Scientist: The target is an HTH deoR-type domain-containing protein from Bacillales, with this sequence: MLPAERQQQILKWLEKEKTVTVSELSKRLDVSEMTIYRDIKPLIDQNKILKTSRGISFIQTSPILSQNCTYCYKDANTRHSVQLIKIDQTIEHNCCPHCGLLRYSDIEDQVSQIICKDFLSGTTISAKIAYYLIGADFHMNCCKPQAIVFESYKQIEQFQKGFGGSIFTFEEAISELKRRMKNPHSDHCSS

The starting design is a 64-residue minibinder: QSKEERLQEMFKRLSEEGPEAFSKEEIKEYIALIKELYKQEKNEQRRQYLETLLNVFEYYERRQ

The two are predicted to dock like this:
């Protein structure tokens, strides 16, 4: 399991269980406690989690006014944000289509609606009927591999002609992001 | 039925059947309902939920 994949799994358990010990994580992931400490050190340094004698947990911030991405934990208050309206009537926020689509894939059976913003107009659209450009020579300053979302097929084709990349539908984009995340030479979280 | 019960029924239909189950008139009625509930809601998380639902229904209203 790659370090980034271990971090995501640790965060998923922490979200669900609220507190988990380093010893328990070491056992579950079949790695040393030192490896766990290395995996979580960036999160501790960023003040996202706290290590105490009882284990590790999220640091409580002002969550009502601050929206963190539930996938990568960066600030989700972006022009490219994605929202997941869950069946339990809560909302998850994701900073970009990369995170939003991958989070949707993780919790699909809990999601009622997934909503994004058209890249050109900034208007709210349904993510399920949108088109996604992946692999374009254009940097949005968001999680990689990036996905650029468009409502109009004509406009995504025009953008593709200028910047390259491949066009995907919603389900195809999820599959393509997962495929690129498995390749160690893909540009996930490396740049 | 109460406004809250109407909202719950709307959300169940949205979740199970999707937005295409709603007529143009139903979408307008639910937009009005959500706005009314938003005006009286003081809990910030609940206000954010209602605002997000409003954005969804306003998107679908524009698409008709």

How does it sit on the target?

Colleague: The structures are computed, and every verdict rests on predicted interface scores rather than measured affinities. On the binder's first helix, Q8 and S15 hydrogen-bond to target Q89 and S112, while F11 and L14 supply packing. On its third helix, Y49, T52, V56 and Y59 cover an isoleucine-rich target surface. Binder Q48 and Y60 hydrogen-bond to target H93 and Q113, and binder R63 forms a salt bridge with target E151.

Scientist: What does Y to Q at position 59 do?

Colleague: Y59 lies against target I125, S126 and I129. The mutant scores far below the starting design and has no reliable pose. Glutamine probably cannot cover those isoleucines as an aromatic ring does.

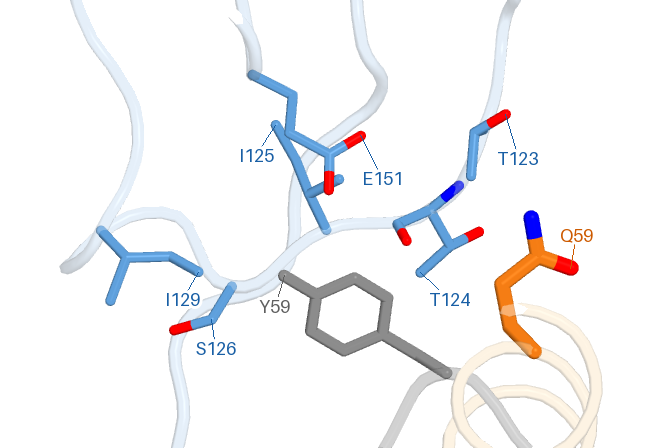
Y to Q at position 59, with the old side chain gray, the new one orange, and target T123, T124, I125, S126, I129 and E151 blue. The close-ups each come from a single predicted structure, whose polar contacts are dashed; the text follows the consensus of the predictions, so the two can differ.

Scientist: And L to G at position 53?

Colleague: L53, on the third helix, only grazes target I85. The substitution is predicted to diminish binding greatly, leaving the placement uncertain. That faint contact hardly explains it, but glycine may weaken the helix or the binder's core.

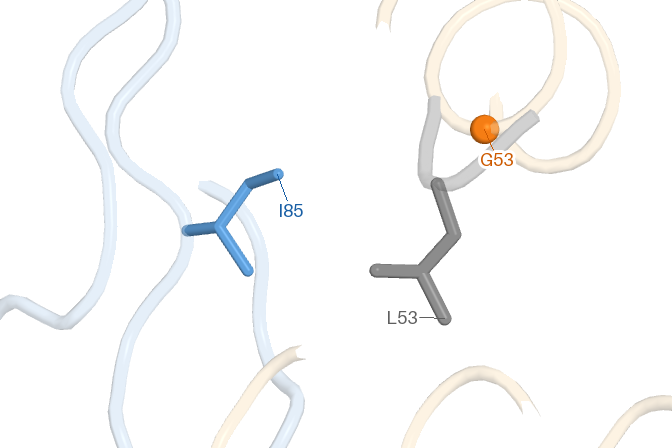
L to G at position 53, with target I85.

Scientist: What about R to Y at position 62?

Colleague: R62, near the end of that helix, just brushes target T124. This mutant is a far poorer predicted binder, with no trustworthy pose. The contacts offer no clear reason.

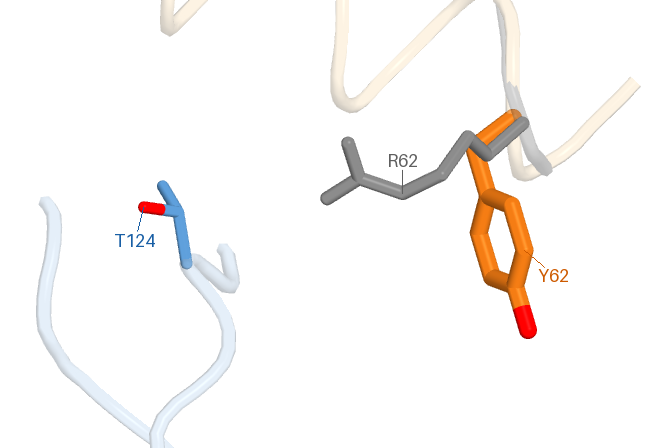
R to Y at position 62, overlaid on the earlier pose beside target T124.

Scientist: Suppose P to L at position 19 comes with T to H at position 52.

Colleague: P19, in a loop, skims target Q113, and T52 rests on target I85 and I91. The pair scores far below the start and cannot be placed reliably. Histidine may be too bulky, or the loop may need proline's rigidity.

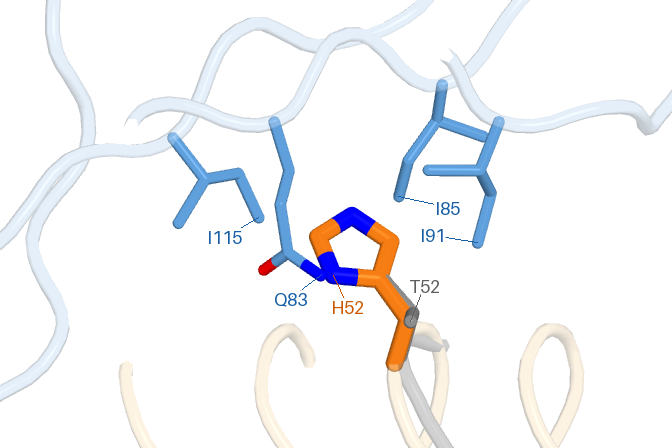
T to H at position 52, overlaid on the earlier pose with target Q83, I85, I91 and I115.

Scientist: How does L to Q at position 14 fare?

Colleague: L14 leans on target Q113. The substitution is predicted to destabilize the complex, and no dependable pose emerges. A polar amide may be a poor replacement for leucine's hydrophobic packing.

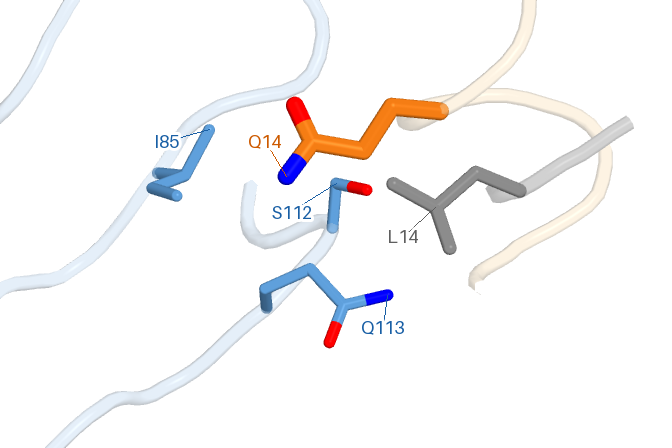
L to Q at position 14, with target I85, S112 and Q113.

Scientist: What of T to N at position 52 with Y to R at position 59?

Colleague: T52 meets target I85 and I91, and Y59 covers target I125, S126 and I129. Together the substitutions are predicted to diminish binding sharply, with the pose unresolved. Both put more polar groups near isoleucines, a plausible cost, though their effects cannot be separated.

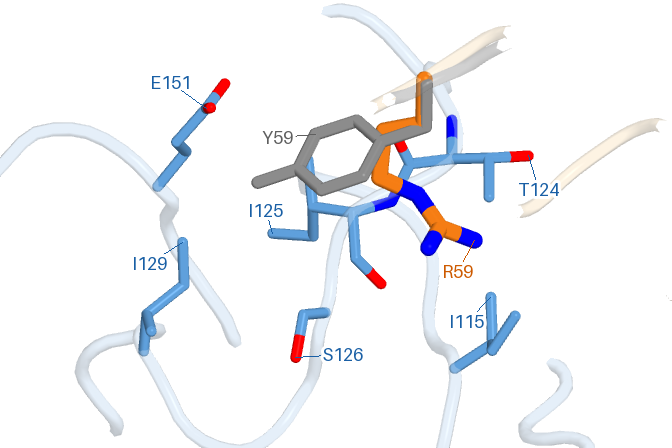
Y to R at position 59, overlaid on the earlier pose with target I115, T124, I125, S126, I129 and E151.

Scientist: And F to V at position 11?

Colleague: F11 spans target I85, I87, Q89 and S112. The mutant scores above the start and becomes the best design so far. Valine keeps only the Q89 contact. Elsewhere, binder Y59 gains a hydrogen bond to target E151, and binder Y60 loses its bond to target Q113. Reduced packing does not explain the gain, but the binder may settle a little differently.

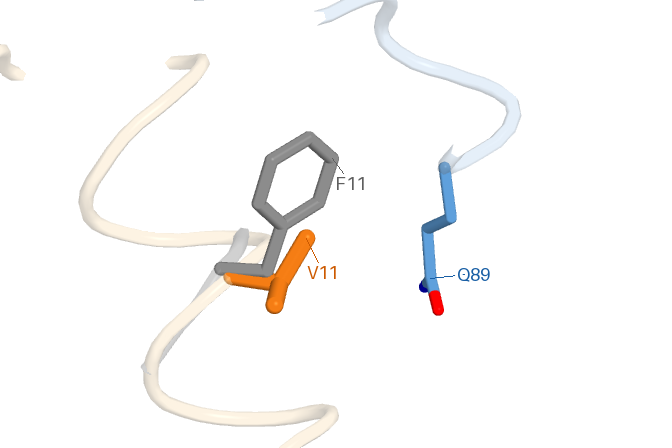
F to V at position 11 beside target Q89, with the old binder overlaid on the new pose.

Scientist: With V11 carried forward, what about T to G at position 52 plus Y to L at position 60?

Colleague: T52 still sits on target I85 and I91, while Y60 now hydrogen-bonds to target S126. The result is a poorer predicted binder than the best design so far. Its pose differs, with G52 faintly touching target G162 and F163, and L60 grazing target L120. Losing threonine's packing, tyrosine's hydroxyl or some helix stability could each contribute.

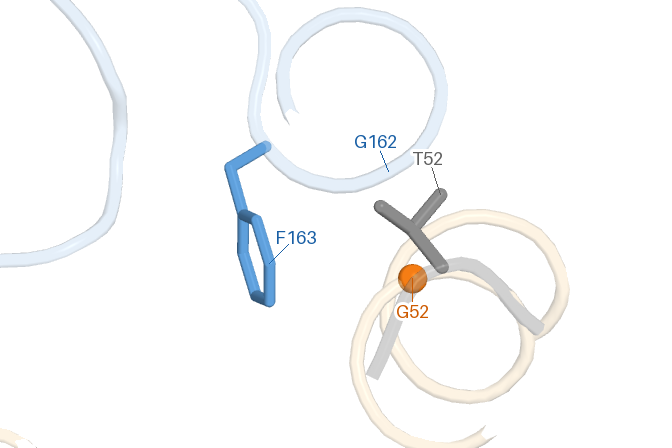
T to G at position 52 near target G162 and F163, with the old binder overlaid on the new pose.

Scientist: How about Q to W at position 48 with R to L at position 62?

Colleague: Both make only light contact here, Q48 with target Q67, I91 and H93, and R62 with target T123 and T124. The pair is predicted to destabilize the complex severely, leaving no credible pose. Such marginal contacts do not account for that, and neither substitution can be singled out.

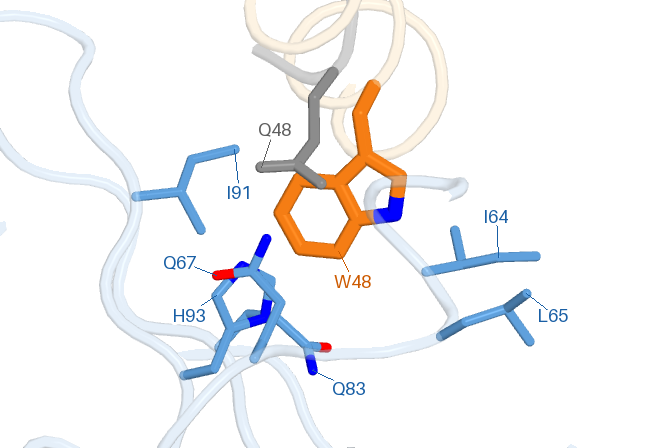
Q to W at position 48, with target I64, L65, Q67, Q83, I91 and H93.

Scientist: What does T to S at position 52 do?

Colleague: It removes a methyl group from the residue lying on target I85 and I91. This is predicted to boost binding, so S52 joins V11 in the best design so far. Serine stays against I85 and gains a hydrogen bond to target Q83. Its smaller size may let the hydroxyl turn toward that amide.

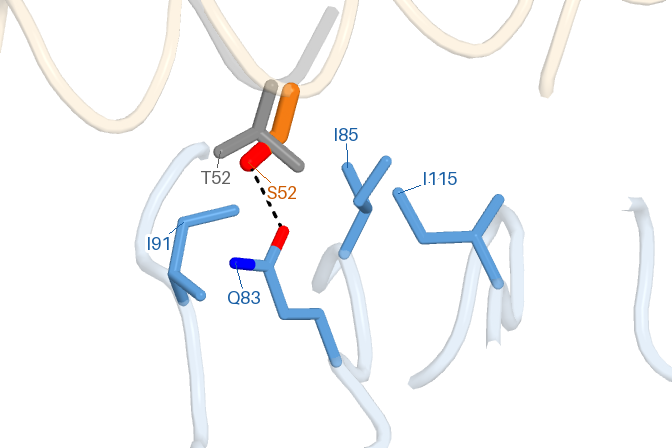
T to S at position 52, with target Q83, I85, I91 and I115.

Scientist: And L to V at position 53?

Colleague: L53 still only brushes target I85. The mutant scores about level with the best design so far, so leucine stays. Valine makes the same faint contact, and binder Q48 gains packing against target I91. Given the glycine result, a hydrophobic side chain may matter here more than its exact shape.

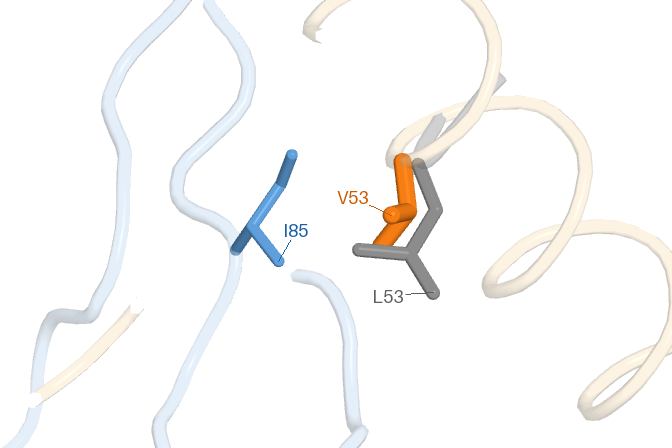
L to V at position 53, with target I85.

Scientist: What happens with R to E at position 46?

Colleague: R46, on the third helix, hydrogen-bonds to target Q89 in this design. The mutant is a much poorer predicted binder, and its placement is uncertain. Glutamate is shorter, oppositely charged and unable to donate that bond, any of which could matter.

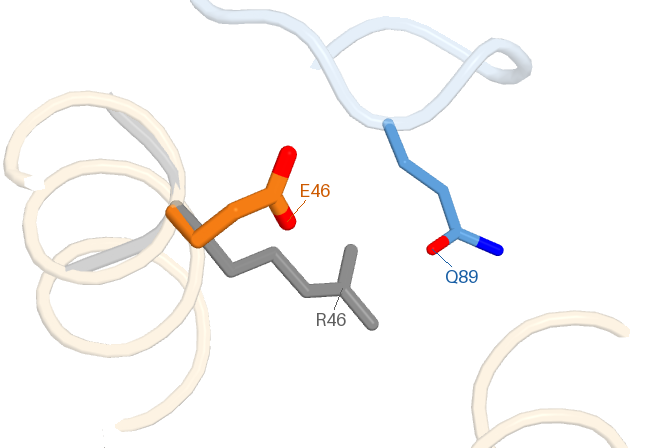
R to E at position 46, overlaid on the earlier pose beside target Q89.

Scientist: And L to V at position 14 together with R to L at position 46?

Colleague: L14 rests against target Q113, and R46 bonds to target Q89. This mutant scores far below the best design so far and lacks a reliable pose. Valine shortens one side chain and leucine removes the other's polar tip, so either could be responsible.

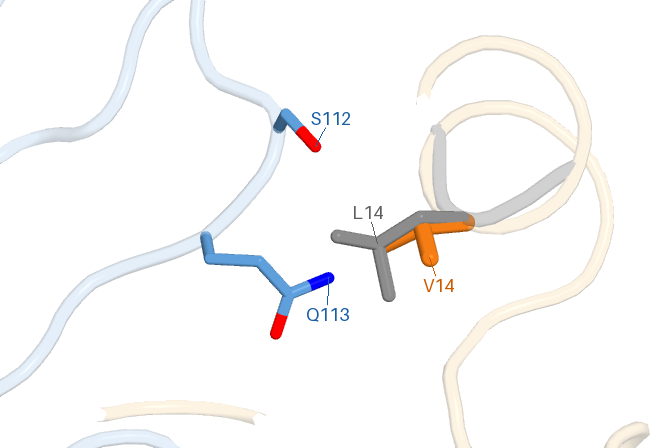
L to V at position 14, overlaid on the earlier pose with target S112 and Q113.

Scientist: How does E to W at position 44 fare?

Colleague: E44, early in the third helix, has no consistent target contact. Predicted binding is essentially unchanged, and glutamate stays. Tryptophan does reach target P63, but this contact may be too peripheral to count.

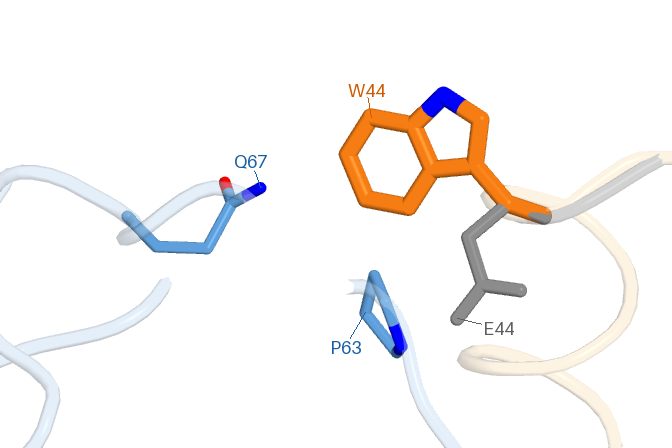
E to W at position 44 near target P63 and Q67, with the old binder overlaid on the new pose.

Scientist: What about R to L at position 46 alone?

Colleague: That again replaces the arginine bonded to target Q89. It is predicted to diminish binding greatly, with no convincing pose, even though binder L14 is intact. Since neutral leucine and acidic glutamate both fare badly, losing arginine's reach, charge or hydrogen bond seems a likelier cause than adding a negative charge.

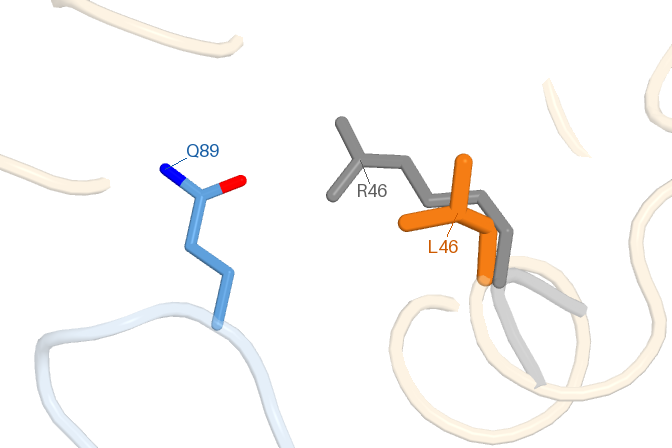
R to L at position 46, overlaid on the earlier pose beside target Q89.

Scientist: And Q to L at position 8?

Colleague: Q8 also hydrogen-bonds to target Q89. The mutant scores below the best design so far. Leucine hardly reaches Q89, and binder V11 loses its packing there too, suggesting that the bond helps hold the first helix close.

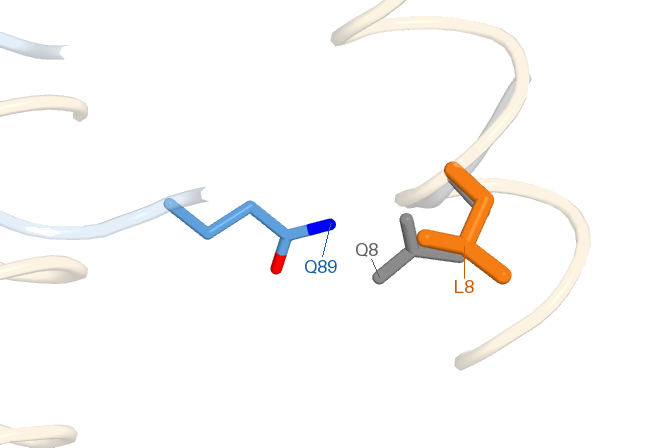
Q to L at position 8, with target Q89.

Scientist: What does L to Y at position 14 do?

Colleague: L14 is still nestled against target Q113. Tyrosine is predicted to destabilize the complex greatly, and the pose is unresolved. The ring may crowd the site. With glutamine also disfavored, both leucine's size and its nonpolar character probably matter.

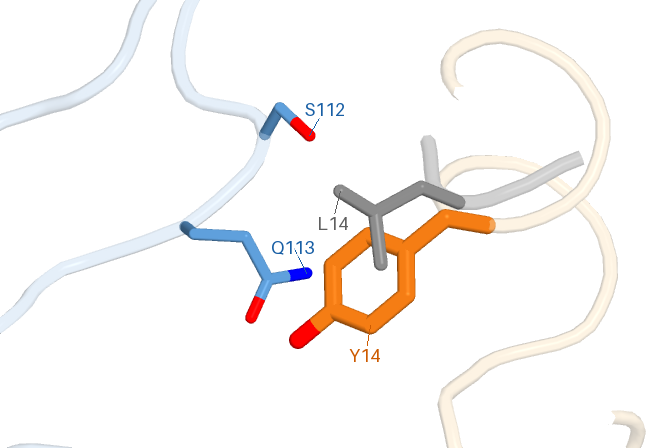
L to Y at position 14, overlaid on the earlier pose with target S112 and Q113.

Scientist: How about V to F at position 11 with S to T at position 15?

Colleague: V11 touches target Q89, and S15 hydrogen-bonds to target S112. The mutant is a better predicted binder, and both substitutions are kept. F11 again covers target I85, I87, Q89 and S112, while T15 retains the hydrogen bond and adds packing against S112. Fuller packing may help, but neither substitution earns the credit alone. Valine scores above phenylalanine in the starting background, so the preference at position 11 may depend on the surrounding sequence.

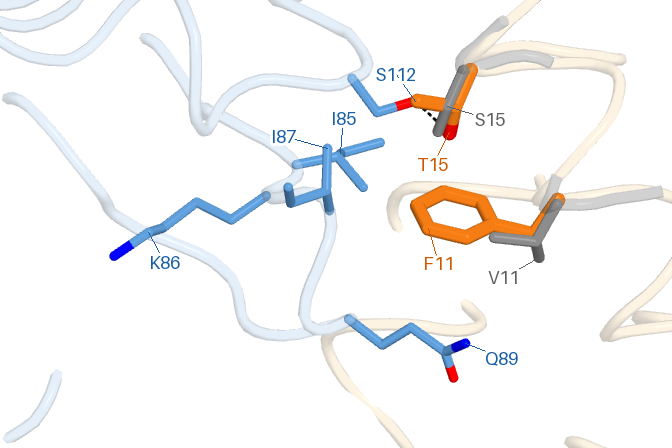
V to F at position 11 and S to T at position 15, with target I85, K86, I87, Q89 and S112.

Scientist: Which design is best overall?

Colleague: That one, which scores far above the start and has a confidently predicted interface. With F11 restored, its net substitutions are S to T at position 15 and T to S at position 52: QSKEERLQEMFKRLTEEGPEAFSKEEIKEYIALIKELYKQEKNEQRRQYLESLLNVFEYYERRQ

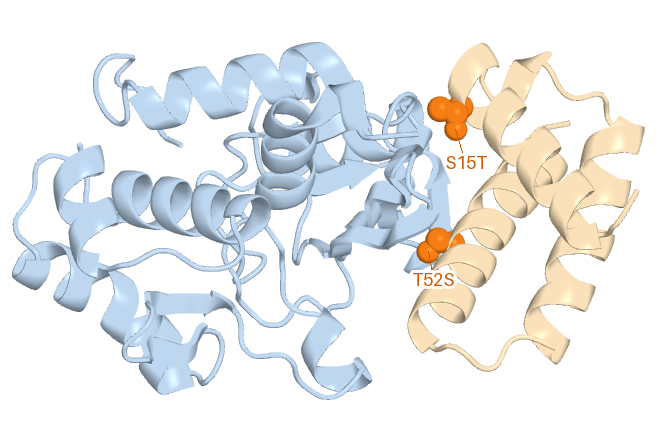
The final complex, with the target pale blue, the binder pale orange and the side chains that differ from the start as orange spheres.

Scientist: So what does this target want from a binder?

Colleague: The predictions favor hydrophobic cover for its isoleucines, bordered by hydrogen bonds. Binder F11 and Y49 cover the patch around target I85, although valine can also serve at position 11. Aromatic Y59 covers target I125 and I129 and bonds to target E151. Leucine suits binder position 14, and leucine or valine suits position 53.

Among polar groups, they favor binder Q8 and R46 bonding to target Q89, and small hydroxyl side chains at positions 15 and 52 for target S112 and Q83. Binder Q48, Y60 and R62 add bonds to target H93, S126 and the T124 backbone, respectively, though the value of each bond is less clear.

The predictions argue against leucine at 8, replacing arginine at 46 or 62, glutamine or tyrosine at 14, glycine at 53, and losing the ring at 59.